The target is a putative pre-16S rRNA nuclease from Pseudomonadota.

Target sequence: MNTLLGFDFGERRIGVATGQTRTRTATALTTLTWGPEAPLPWDRIAALIREWQPDALVVGLPLHGDGTESTMAARVRRFARQLAGRFRRPVHFVDEYLTSWAAERSGARGARIDAEAARLLLQDWLDRQA

Starting binder sequence: MSRPRRLTREEDRRLARLAREAEEELRRRAPGISPDEAATMISLAIRAWRRAGGPVTARIIFQRALDYYEARRRERQ

Every structure here, and every gain, loss or lack of change, is estimated by computation rather than measured.

## Step 1: D12E

D12E, in the binder's first helix, is predicted to be damaging. Like the aspartate, the glutamate lies against target T99 and S100 and hydrogen-bonds to the side chain and backbone of S100, so the contacts do not explain the loss. The starting binder remains the working design.

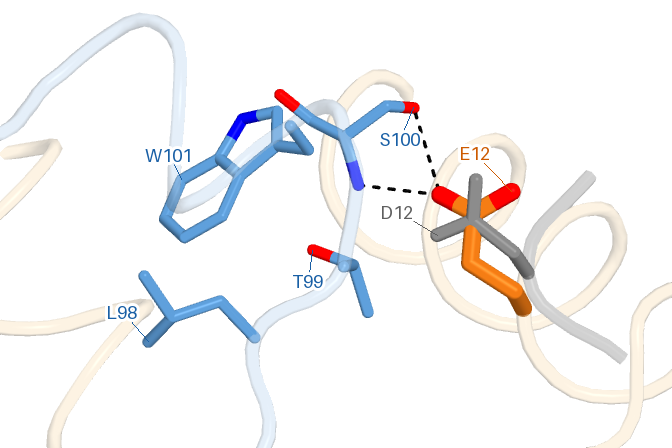
D12E beside target T99 and S100, with the old side chain in gray, the new one in orange and target residues in blue. In every panel, a dashed line is a polar contact in that particular model; the discussion ignores those that don't recur across predictions.

## Step 2: L7Q + D12T + A48I + R51N

With L7Q + D12T + A48I + R51N, the predicted effect is strongly negative, and the model cannot place the binder reliably. In the working design, L7 rests on target G65 and T99, D12 holds S100, A48 grazes L120, and R51 forms salt bridges with D124 and D127. No single mutation can be blamed, and all are dropped.

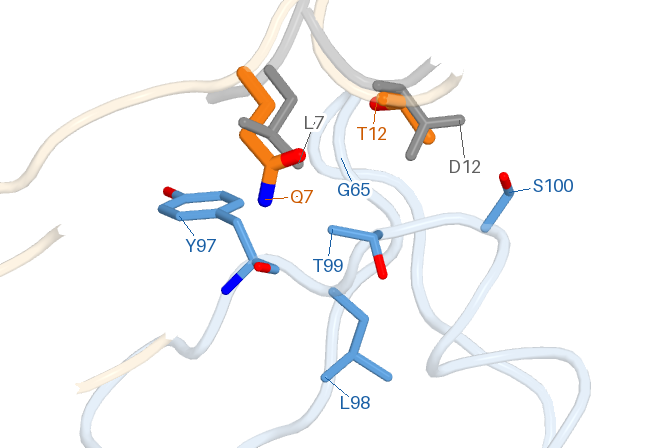
L7Q and D12T near target G65, T99 and S100, with the variant overlaid on the earlier design's pose.

## Step 3: D36E

D36E, in the second helix, is predicted to be advantageous. The aspartate's salt bridge with target R109 gives way to a contact with R112 and a backbone hydrogen bond to A108. Binder P35 now meets target R109 and binder A39 meets A111, although binder L7 lets go of G65 and T99. The longer side chain may let this end of the helix settle better against the target loop. D36E enters the working design.

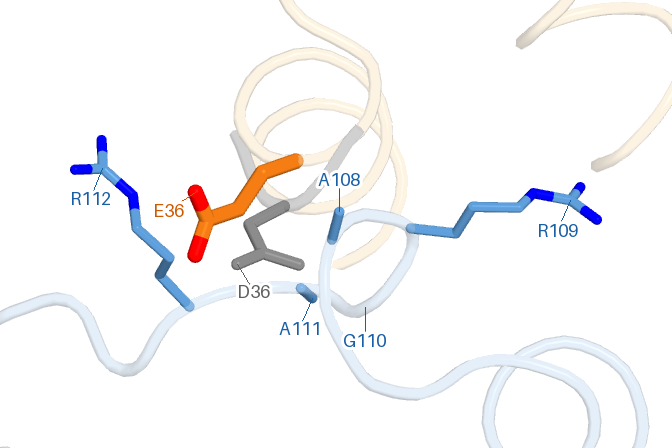
D36E with target A108, R109, A111 and R112.

## Step 4: S43R + A48L + R51K + Y68F

The S43R + A48L + R51K + Y68F variant is much less likely to bind, by the model. R43 gains a salt bridge with target E96, while L48 still only brushes L120. K51 keeps the salt bridge to target D127 but loses touch with D124, and F68 lacks the hydroxyl that bonded to E116. Those losses may contribute, but the mutations are not separated, and none is kept.

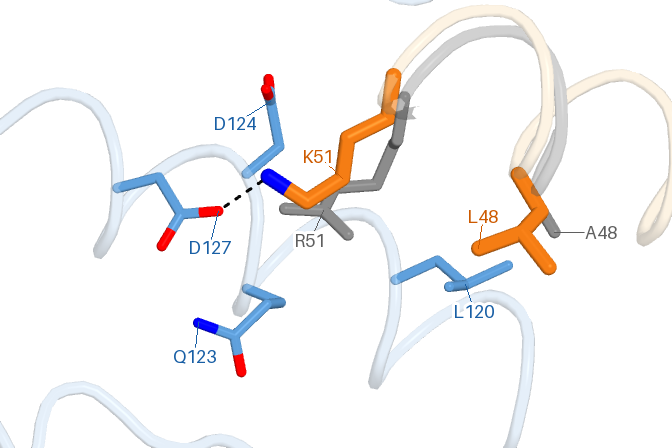
R51K and A48L facing target L120, Q123, D124 and D127.

## Step 5: P4N + R6P + A16S + S43Y

For P4N + R6P + A16S + S43Y, the predicted effect is positive. In the binder's N-terminal loop, N4 bonds to the backbone of target D95 and touches Y97, where proline had no stable contact. P6 stays on target Y97 but gives up D66. S16 adds hydrogen bonds to the backbone of target S100 and W101, and Y43 spreads over L98, W101, A102 and R112, where serine reached only W101.

Binder L7 regains its contacts, while P35 and E36 lose those made in step 3. Broader packing and new backbone bonds plausibly help, though the credit cannot be divided. All four mutations join the working design.

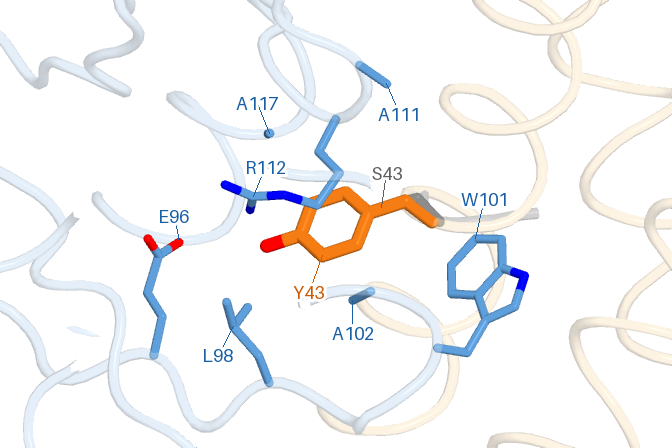
S43Y among target L98, W101, A102 and R112.

## Step 6: T40S

T40S, in the second helix, is predicted to be damaging. Threonine bonds to the backbone of target R112 and leans on D114, whereas serine bonds to A111 instead and leaves D114. The methyl group may hold this position in the better register, and T40 stays.

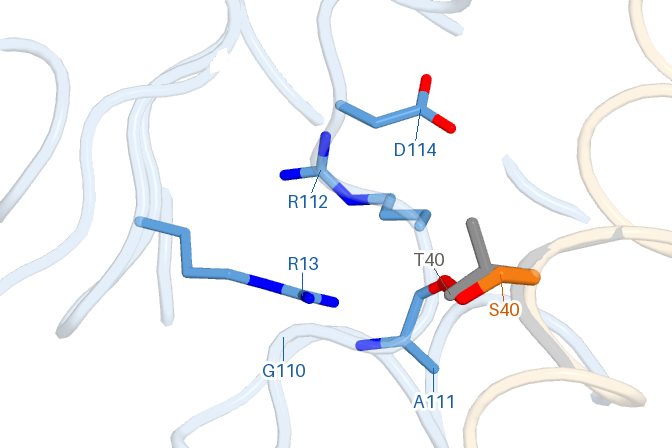
T40S next to target A111, R112 and D114.

## Step 7: R72A

R72A makes the binder far less likely to bind, by the model. This third-helix arginine forms a salt bridge with target D114, which alanine cannot replace. Binder E36, T40 and Y43 also lose contacts with target R109, D114 and R112, respectively, suggesting that the charge pair steadies the whole loop interface. R72 is retained.

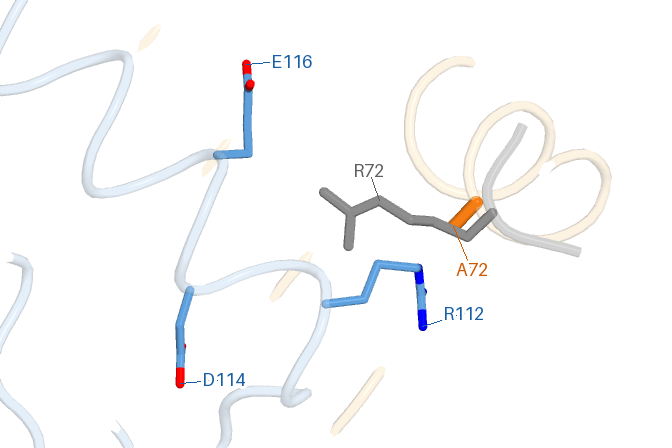
R72A near target R112, D114 and E116.

## Step 8: R47M

R47M, in the second helix, is predicted to be tolerated. Methionine gives up the salt bridge with target E96 but extends the contact with L120 to A117 and L121, while binder R51 eases away from target D124. Nonpolar packing appears to offset the lost charge pair. With no clear gain, the working design keeps R47.

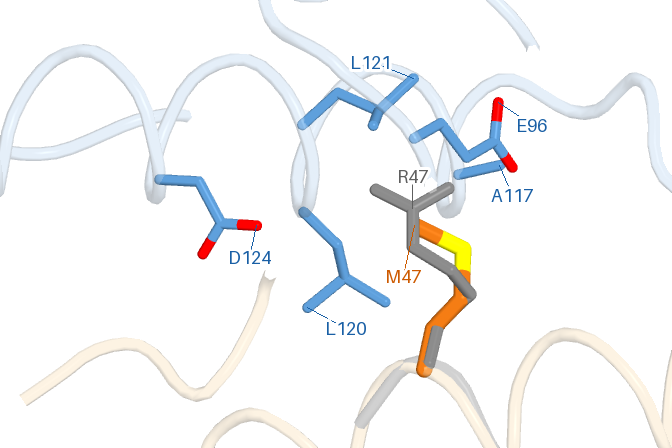
R47M with target E96, A117, L120 and L121.

## Step 9: D12N + E23H + T40Q + R47I

The predicted effect of D12N + E23H + T40Q + R47I is strongly negative. N12 still bonds to target S100 but leaves T99. H23 loses the hydrogen bond to target W101 and the salt bridge to R105, and I47 loses the salt bridge to E96. Q40 makes new bonds to target D114 and the I113 backbone, which apparently do not compensate. The set is discarded.

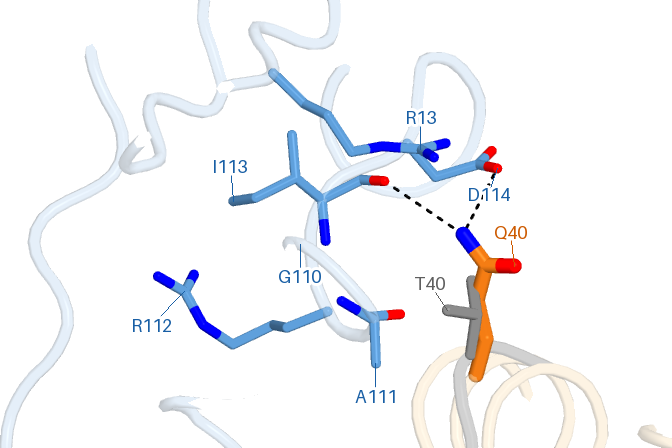
T40Q beside target A111, R112, I113 and D114.

## Step 10: N4P + P6R + Y43S + Y68R

N4P + P6R + Y43S + Y68R, which largely reverses step 5, is predicted to be damaging. P4 cannot donate the hydrogen bond to target D95, and S43 touches only W101. R6 reaches target D66 and G67, and R68 replaces the hydrogen bond to E116 with a salt bridge. The result fits a benefit from N4 or Y43 without isolating either, and the working design stands.

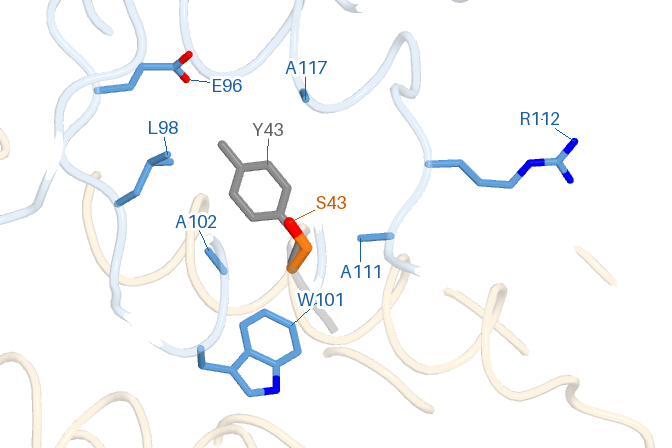
Y43S among target L98, W101, A102 and R112.

## Step 11: R20E + E36L + Y43L + R72A

By the model, R20E + E36L + Y43L + R72A is much less likely to bind. E20 makes closer contact with target W101, L36 moves from R109 to A108, and L43 keeps W101 and A102 but loses L98 and R112. A72 again removes the salt bridge to target D114. Since R72A alone causes a large predicted loss, this step says little about the others. None is carried forward.

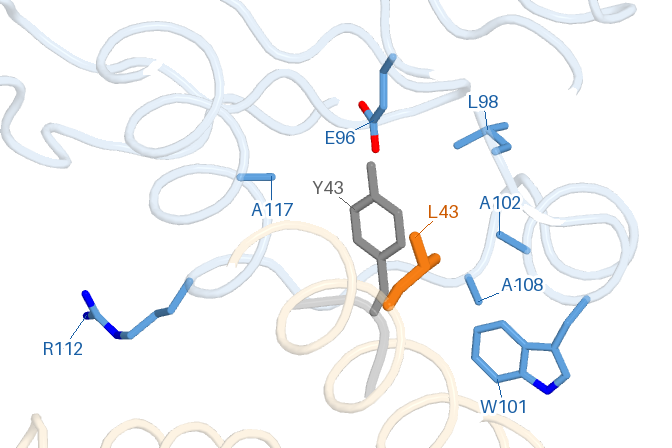
Y43L with target L98, W101, A102 and R112.

## Step 12: N4P + E36D + T40S + Y43L

N4P + E36D + T40S + Y43L is predicted to be severely damaging. P4 forfeits the bond to target D95, D36 leaves R109, S40 leaves D114, and L43 retains only W101. Binder R47 and R51 both slip off target L120. Steps 3 and 6 already favor glutamate at 36 and threonine at 40, so several losses may be adding up. The working design is unchanged.

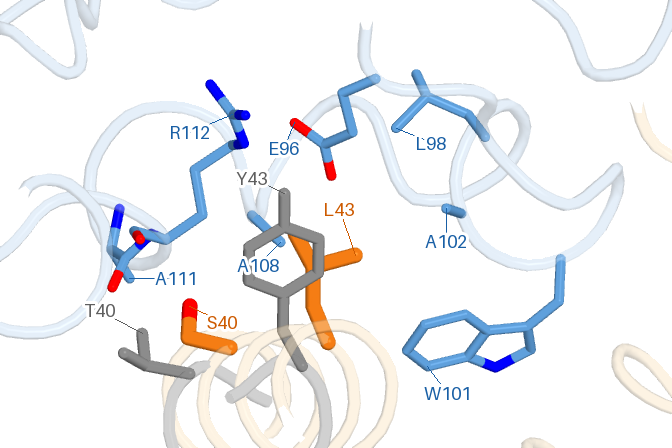
Y43L and T40S near target L98, W101, A111 and R112.

## Step 13: L7V + S16E + E23R + R47I

L7V + S16E + E23R + R47I has a large negative predicted effect. V7 keeps the backbone bond to target G65 but trades T99 for Y97, and E16 loses the bonds to the S100 and W101 backbone. R23 abandons target W101 and R105, perhaps repelled by the latter, for G107 and R109. I47 exchanges target E96 for L98. Binder D12 also shifts from target S100 to W101 and R105, suggesting that the first helix has slid. These mutations are left behind.

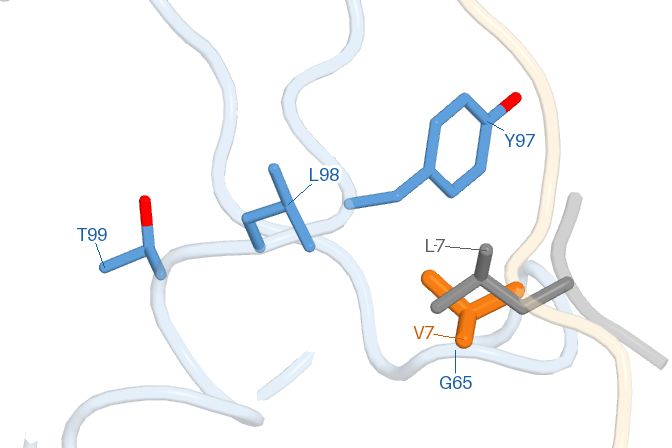
L7V beside target G65, Y97 and T99.

## Step 14: R73E

The predicted effect of R73E is neutral. Neither side chain at this third-helix position makes lasting contact with the target, which probably explains why reversing the charge matters so little, even next to binder R72. The working design keeps R73.

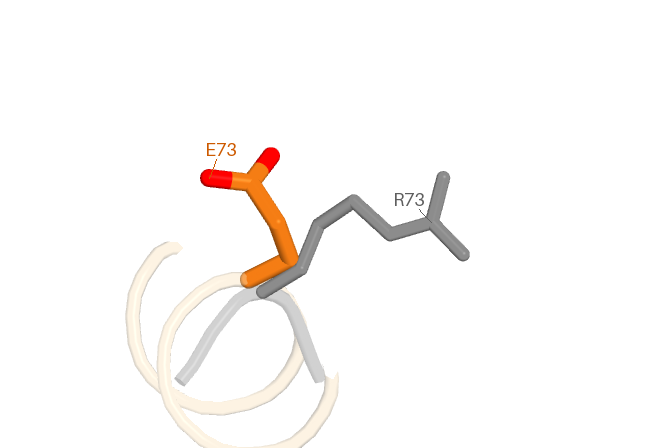
R73E, with no target residue near enough to be drawn.

## Step 15: A19Y

A19Y leaves the binder less likely to bind, by the model. The first-helix alanine sits against target W101, and tyrosine keeps that contact while adding T99. However, binder Y43 loses target A102, so the larger ring may disturb the fit around the tryptophan. A19 stays.

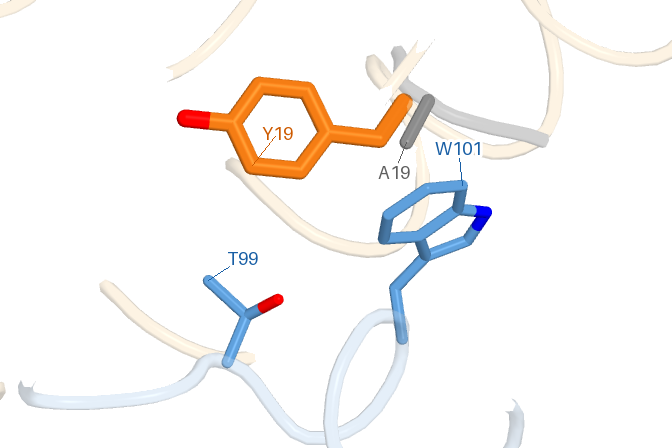
A19Y against target T99 and W101.

## Step 16: P6I + A19R + R20I + A48G

P6I + A19R + R20I + A48G is predicted to be highly damaging, and no trustworthy complex emerges. The mutations replace the proline on target Y97, alter two residues beside W101, and put glycine in the second helix near L120. Crowding at 19 or a loosened helix could contribute, but there are no reliable contacts to check. The set is dropped.

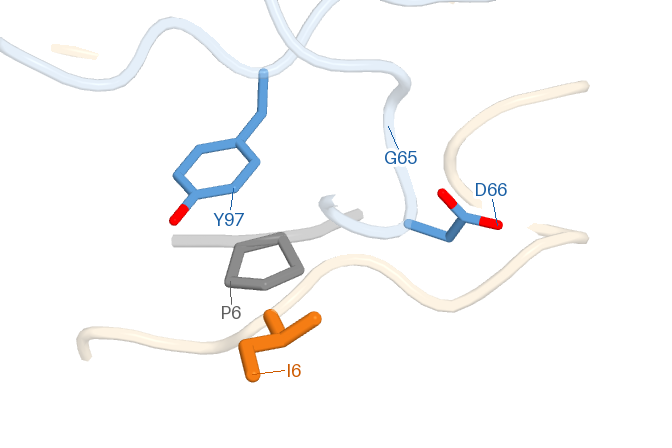
P6I near target G65, D66 and Y97, with the variant overlaid on the earlier design's pose.

## Step 17: L7V + D12Y + A19V + R47K

The L7V + D12Y + A19V + R47K variant is far less likely to bind, by the model, and its position on the target is uncertain. The residues replaced had contacted target G65 and T99 (L7), S100 (D12), W101 (A19), and E96 and L120 (R47). The cause cannot be narrowed down, and none of the mutations is adopted.

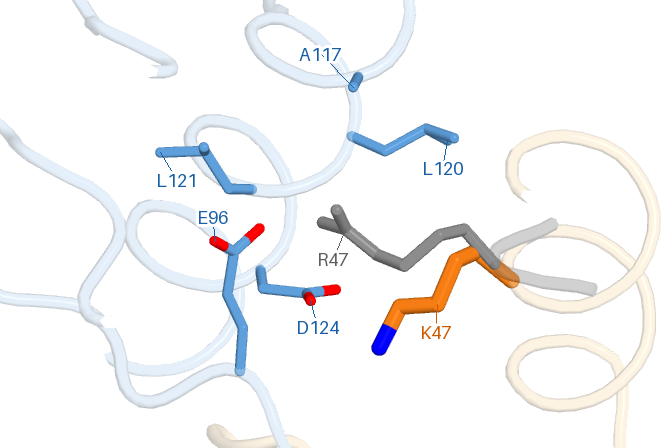
R47K near target E96 and L120, with the variant overlaid on the earlier design's pose.

## Step 18: E23D

For E23D, in the first helix, the predicted effect is negative. Aspartate still touches target W101 but loses the hydrogen bond to it and the salt bridge to R105. Binder A39 also parts from target R105, and binder Y43 from W101 and A102. The charge is unchanged, so reach seems to be what matters. E23 is kept.

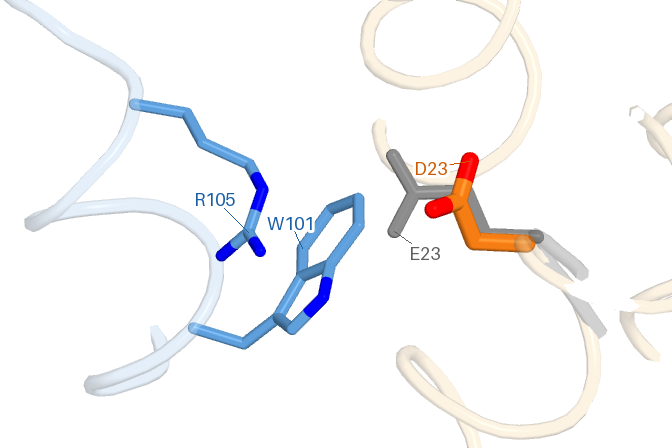
E23D with target W101 and R105.

## Step 19: L7K

L7K is predicted to be severely damaging. Leucine lies against target G65 and T99 and makes a backbone hydrogen bond with G65, while lysine holds no stable contact. Binder N4 loses its bond to target D95 and binder P6 leaves Y97, suggesting that the nonpolar side chain helps seat the whole loop. L7 stays.

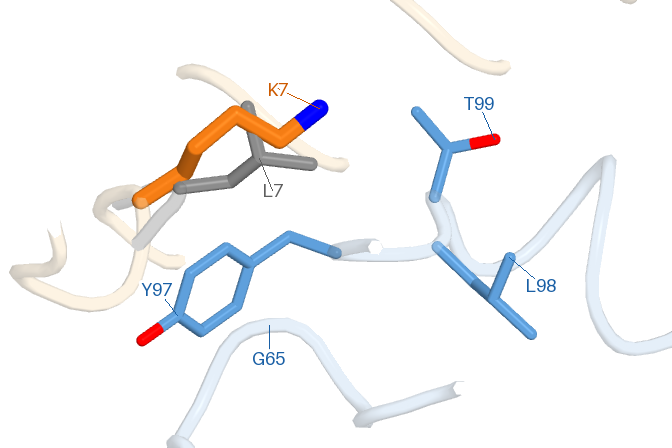
L7K near target G65, Y97 and T99.

## What this target wants from a binder

The best design is the working design from step 5, which carries P4N + R6P + A16S + D36E + S43Y. It has a confidently modelled interface and is predicted to be far more likely to bind than the starting binder.

Final binder sequence: MSRNRPLTREEDRRLSRLAREAEEELRRRAPGISPEEAATMIYLAIRAWRRAGGPVTARIIFQRALDYYEARRRERQ

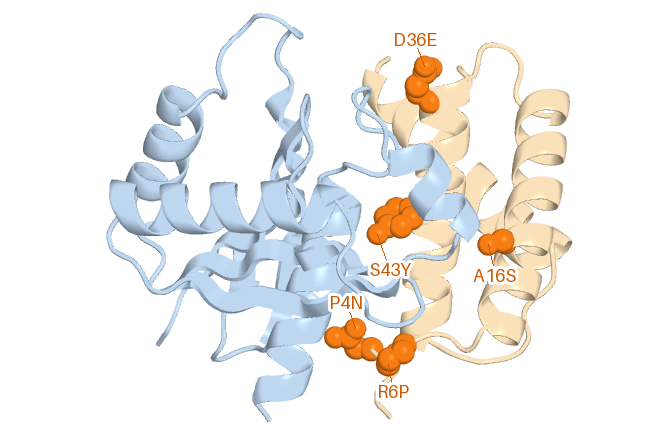
The final complex, with the target in pale blue, the binder in pale orange and side chains that differ from the start as orange spheres.

The predictions favor a close fit around target W101, made by binder S16, A19, E23, I42, Y43 and I46. Position 19 does better with alanine than tyrosine, and position 23 with a glutamate long enough to bond to target W101 and R105. Tyrosine at 43 and serine at 16 add packing and backbone bonds, though their support comes only from combined mutations.

Along the target stretch from R109 to D114, the predictions favor arginine at binder position 72 to pair with D114, threonine over serine at 40, and glutamate over aspartate at 36. At the binder's N-terminal end, they favor leucine at 7 against target G65 and T99, and aspartate over glutamate at 12 for S100. Binder N4, R51 and Y68 make polar contacts with target D95, D124 and D127, and E116, respectively, but are never tested alone.

There is some freedom at binder position 47, which accepts arginine or methionine, and at 73, away from the interface. The changes to avoid most, by the model, are stripping the arginine from 72 and putting lysine at 7. Even conservative swaps at 12, 23 and 40 carry a predicted cost, so side-chain length and shape appear to matter here alongside charge.